# Side-chain replacements in a minibinder against a maleylpyruvate isomerase domain protein

The target is a Micrococcales protein containing a mycothiol-dependent maleylpyruvate isomerase metal-binding domain.

Target sequence: MSAPVSTPEDLRTVVDAVMAGFAQVPDDGWTRPAHGLTWDCRDTAAHLIDDFAAYAMNLSGREVYVDGYTPFVDPPQWQPTTPPNLVWPDPAKGTAAIVRCVDAAGGLLVAVTATAPPGHVGYHGCGNADASGFAAMGIVEGAAHAWDVLTAHDLEFRIDGDLCHRVLNRLFPGATRTDDGWHDFLAATHRTEDNREGHWRWDSTVRATYGD

Starting minibinder, 94 residues: GGELSPAARRVLGQLYSMAASQPVKGLTAEQIREAFRRLAEIMEEEGPDLDFEDMTDFDLSDAMDEFMEVASKTSDVDEVAESVFDKIRALLER

The target site consists mostly of loops, around Thr38–Trp39, Asp74–Pro84, Tyr123–Cys126 and Arg191–Arg201. All structures and binding effects described here are computed rather than measured. Each candidate modifies the working design, the best one so far.

## S21M and Q22L

Binder Ser21 touches target Trp39 and hydrogen-bonds through its backbone to Arg191, while binder Gln22 meets target His199. What happens when both become hydrophobic?

Result: The modelled interaction gets weaker. Met21 reaches target Trp39, His47 and His145, and Leu22 keeps the His199 contact, but the Arg191 bond disappears. The extra bulk may displace the backbone.

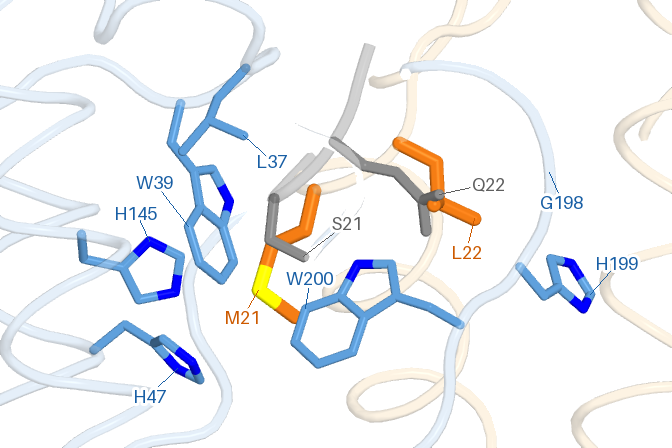
S21M and Q22L near target Trp39, His47 and His199, with old side chains gray, new ones orange and target residues blue. Dashes in these pictures mark polar contacts in a single prediction; a bond that most other predictions lack is treated as absent in the text.

## S21V, Q22N and M64Q

Binder Ser21 lies against target Trp39, and binder Gln22 and Met64 against target His199. How does replacing all three fare?

Result: The modelled interaction becomes much weaker. No reliable bound arrangement emerges, so contacts cannot explain why.

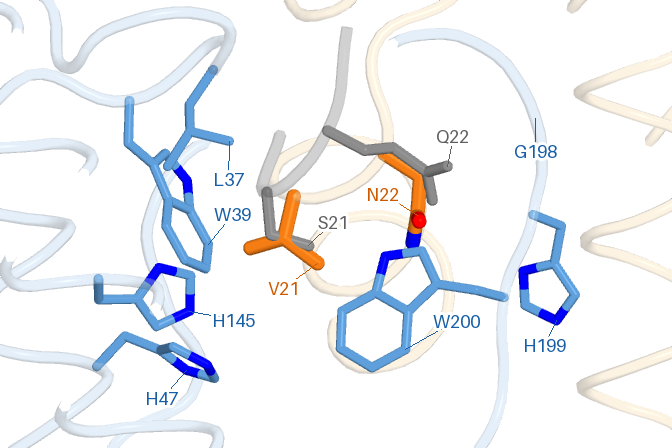
S21V and Q22N, shown with target Trp39 and His199.

## M18R and Q22H

Binder Met18 only grazes target His199 and Arg201, while binder Gln22 rests on that histidine. What do arginine and histidine bring?

Result: A weaker modelled interaction follows. Both newcomers meet target Trp200, but binder Ser61 and Met64 lose contacts with target His199, suggesting an unfavorable shift of helix 3.

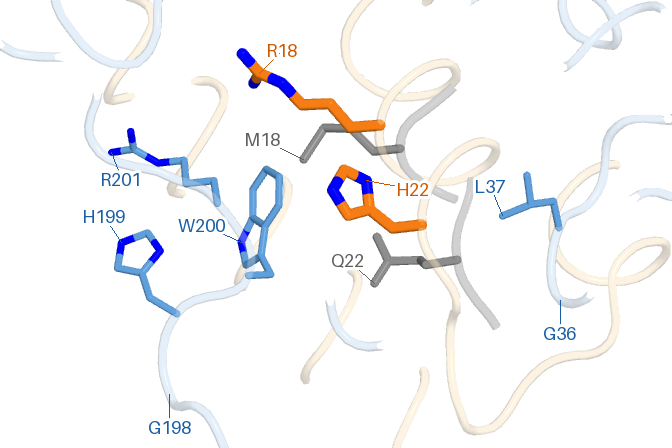
M18R and Q22H beside target His199, Trp200 and Arg201.

## A20T

Ala20, in binder helix 1, nestles against target Thr38 and Trp39, with a backbone-to-backbone hydrogen bond to Thr38. How does threonine compare?

Result: The modelled interaction weakens greatly, leaving no dependable placement for the binder. A branched side chain probably crowds this close approach.

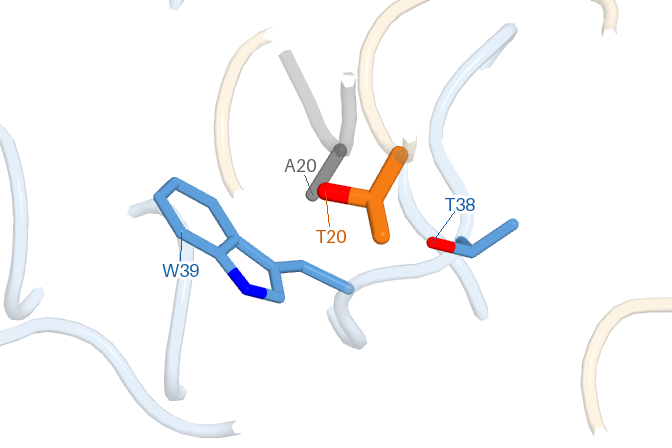
A20T with target Thr38 and Trp39.

## Y16F and M68F

Tyr16 in binder helix 1 contacts target Thr38, Trp39 and Thr81, and Met68 in binder helix 3 contacts target Gly198. What does phenylalanine do at both positions?

Result: The modelled interaction gets stronger, and both replacements enter the working design. Phe16 adds target Pro80, Phe68 adds target His199, and binder Gln22 gains a hydrogen bond to the backbone of target Trp200. Broader nonpolar packing may help, though neither replacement can be credited alone.

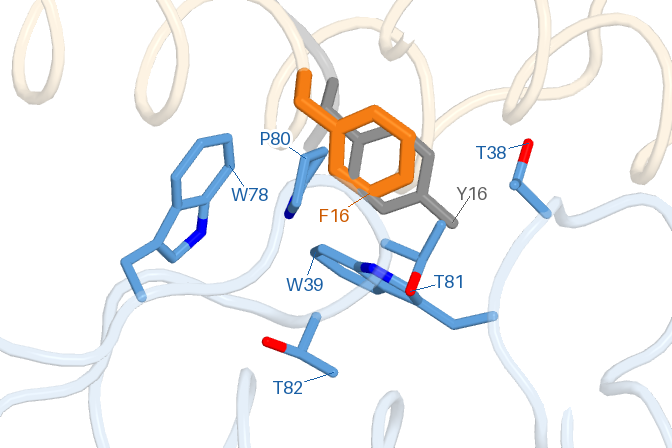
Y16F among target Thr38, Trp39, Pro80 and Thr81.

## D57Y

Asp57, in binder helix 3, now hydrogen-bonds to target Tyr123 and touches Gly125. What if it becomes aromatic?

Result: This candidate's modelled interaction is weaker. Tyr57 lies against target Gly125 and Cys126, but the Tyr123 bond goes, as does a salt bridge from binder Asp65 to target Arg201. The packing apparently cannot repay those polar losses.

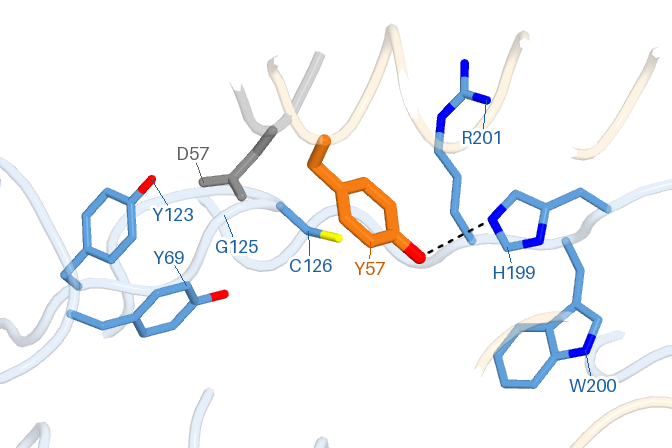
D57Y near target Tyr123, Gly125 and Cys126.

## S61F

Binder Ser61, one turn along, hydrogen-bonds to target Arg201. What comes of exchanging its hydroxyl for a ring?

Result: The exchange strengthens the modelled interaction and is kept. Phe61 covers target Gly125, Cys126 and Arg201. Burying this surface probably outweighs losing both the serine's bond and one from binder Asp65 to target His199.

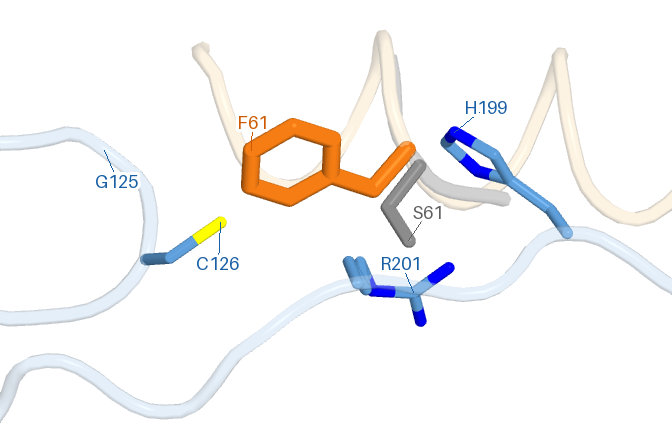
S61F beside target Gly125, Cys126 and Arg201.

## P23N, A29Y and F61T

Binder loop residue Pro23 touches target Arg191, Ala29 in binder helix 2 touches target Thr38, and binder Phe61 covers the target's Gly125 patch. How does this combination perform?

Result: The modelled interaction is far weaker, and the binder's position becomes uncertain. Crowding by tyrosine, a looser loop or the missing ring could each contribute.

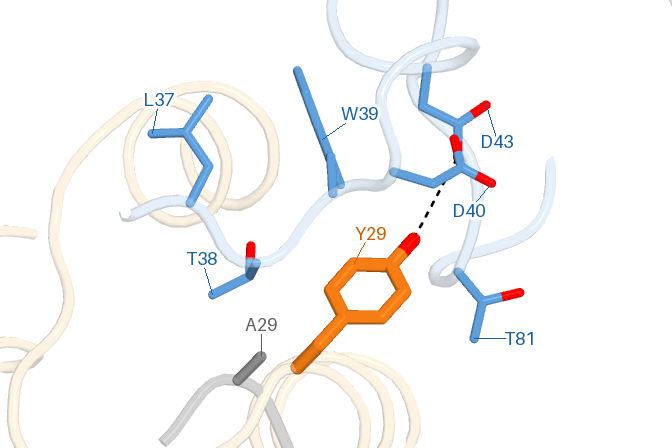
A29Y with target Thr38, Trp39 and Thr81.

## A20I

Binder Ala20 sits against target Thr38 and Trp39. Does a larger, purely hydrophobic residue suit this spot?

Result: Isoleucine makes the modelled interaction much weaker. It touches both residues but loses the backbone hydrogen bond. Together with threonine, this suggests that branched bulk fits poorly whatever its polarity.

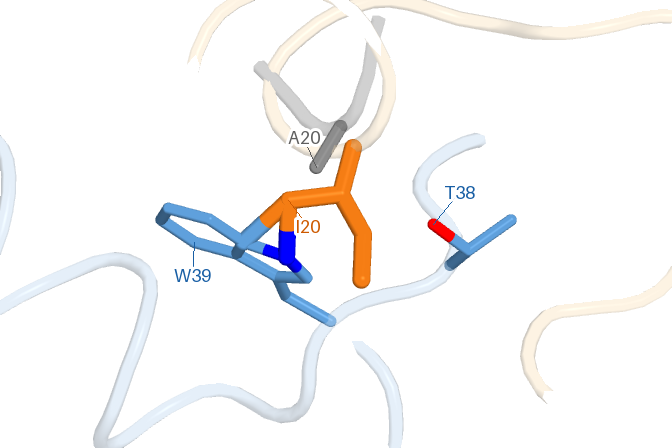
A20I next to target Thr38 and Trp39.

## G13R, R33D and F68M

Binder Gly13 skims target Trp78, Pro80 and Pro84, binder Arg33 hydrogen-bonds to the target's Thr38 backbone, and binder Phe68 covers target Gly198 and His199. What is the net effect?

Result: The modelled interaction weakens sharply. Arg13 forms a salt bridge with target Asp74, but Asp33 loses the Thr38 bond, Met68 loses the His199 contact, and binder Gln22 loses hydrogen bonds. These losses seem to dominate.

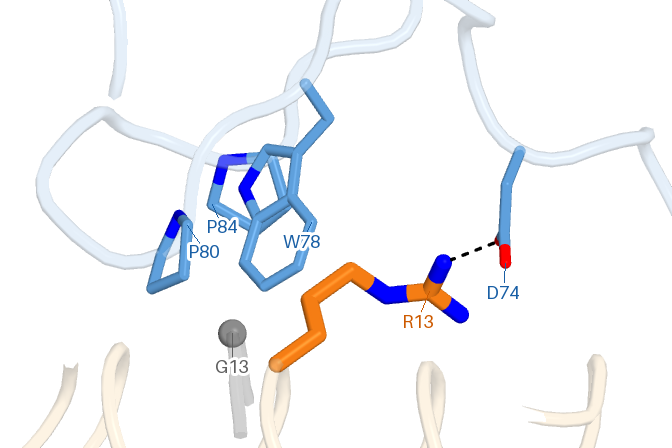
G13R near target Asp74, Trp78 and Pro84.

## R10V, S17N and F68L

Binder Arg10 forms a salt bridge with target Asp74, binder Ser17 touches target Trp39 and Pro84, and binder Phe68 meets target Gly198 and His199. Where do these replacements lead?

Result: They give a much weaker modelled interaction. Asn17 adds a hydrogen bond to target His47 and Leu68 retains both neighbors, but Val10 hardly reaches target Asp74. Binder Gln22 also loses its bonds to target His199 and Trp200, so missing polar links are a plausible cause.

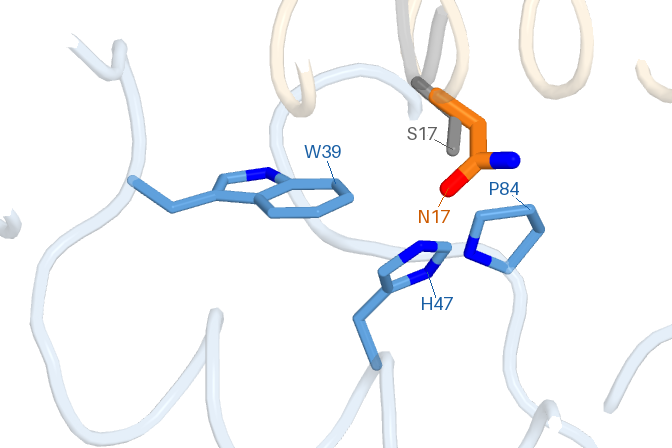
S17N among target Trp39, His47 and Pro84.

## R10H, F16S and R33T

Binder Arg10 and Arg33 engage target Asp74 and Thr38 respectively, while binder Phe16 spans target Thr38, Trp39, Pro80 and Thr81. How do smaller polar residues fare?

Result: The modelled interaction weakens. His10 hydrogen-bonds to target Asp74 and Ser16 to the target's Pro80 backbone, while Thr33 makes little contact. Reduced packing at binder positions 16 and 33 is the likely cost.

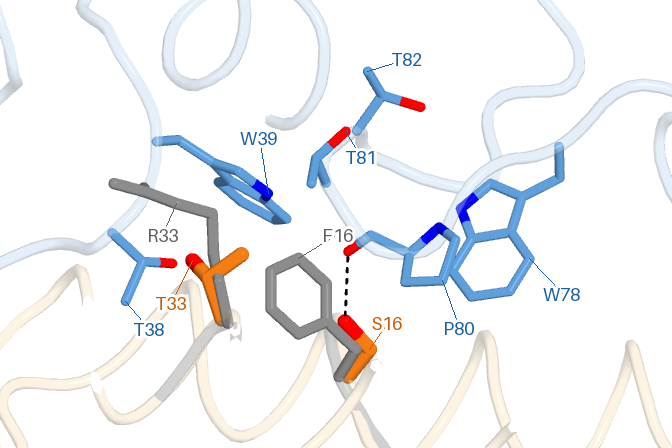
F16S and R33T near target Thr38, Trp78 and Pro80.

## F16I

Binder Phe16 bridges the target loops carrying Thr38 and Pro80. What happens with isoleucine there?

Result: The modelled interaction gets far weaker. Ile16 touches target Trp39, Trp78 and Pro80 but misses both threonines, and binder Ser17 and Ala20 lose packing. The flat ring appears to matter beyond its hydrophobicity.

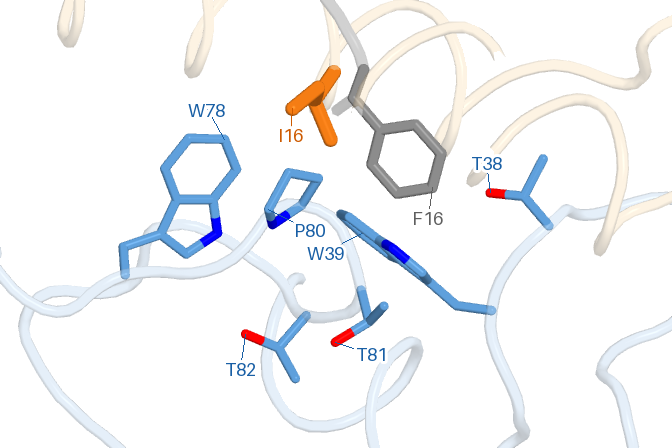
F16I among target Trp39, Trp78 and Pro80.

## R33Q

Arg33, in binder helix 2, leans on target Thr38 and bonds to its backbone. How does neutral glutamine compare?

Result: It yields a weaker modelled interaction. Gln33 contacts target Thr38 and Thr81 without that hydrogen bond, perhaps leaving its amide poorly satisfied.

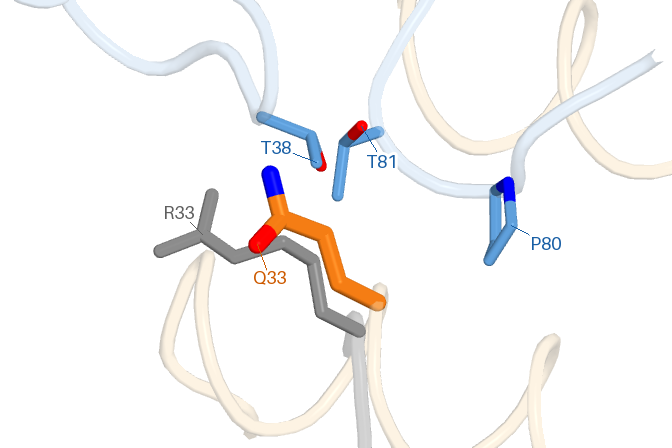
R33Q beside target Thr38 and Thr81.

## R10H, R33I and M64I

Binder Arg10, Arg33 and Met64 contact target Asp74, Thr38 and His199 respectively. What follows from a histidine and two isoleucines?

Result: The modelled interaction grows stronger, and all three join the working design. His10 hydrogen-bonds to target Asp74, Ile33 rests on target Thr38 and Thr81, and Ile64 stays against target His199. Isoleucine may suit the threonine methyl groups better than glutamine, threonine or aspartate does, but no candidate isolates its contribution.

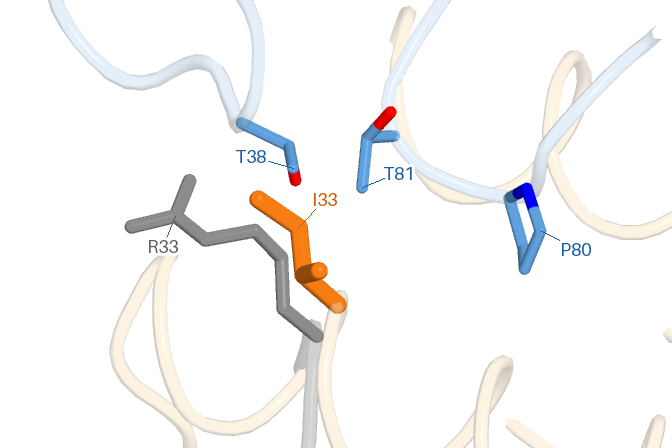
R33I beside target Thr38 and Thr81.

## G13N and E30A

Binder Gly13 brushes target Trp78 and Pro84, and binder Glu30 has no lasting target contact. Does replacing them matter?

Result: The modelled interaction is essentially unchanged, so the working design stays. Asn13 settles against both target residues, a gain possibly offset by binder Ile32 leaving target Thr38.

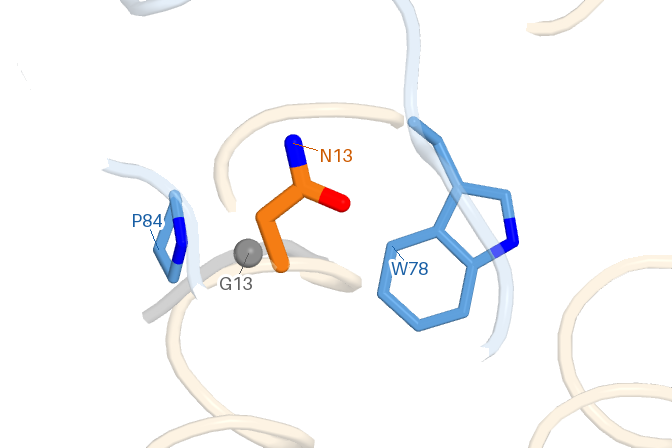
G13N near target Trp78 and Pro84.

## What the predictions favor

The best design carries R10H, Y16F, R33I, S61F, M64I and M68F. Its interface is confidently predicted, and its modelled interaction is far stronger than the starting design's.

Final sequence: GGELSPAARHVLGQLFSMAASQPVKGLTAEQIIEAFRRLAEIMEEEGPDLDFEDMTDFDLFDAIDEFFEVASKTSDVDEVAESVFDKIRALLER

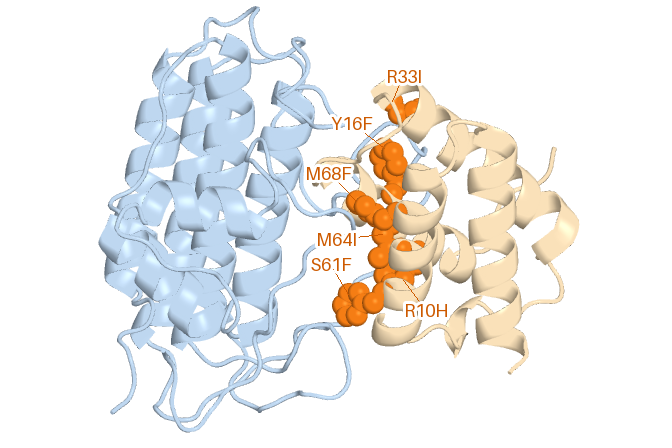
The final complex, with the target pale blue, the binder pale orange and changed side chains as orange spheres.

Around target Thr38 and Trp39, the predictions favor phenylalanine at binder position 16, small residues at 20 and 21 that preserve backbone hydrogen bonds, and isoleucine at 33, at least alongside binder His10 and Ile64. On binder helix 3, they favor phenylalanine at 61 against target Gly125, Cys126 and Arg201, and at 68 against target Gly198 and His199.

The preferred polar links join binder His10 to target Asp74, binder Gln22 to target His199 and Trp200, and binder Asp57 to target Tyr123. The predictions argue against branching at binder position 20, removing the ring at 16, glutamine at 33 and tyrosine at 57.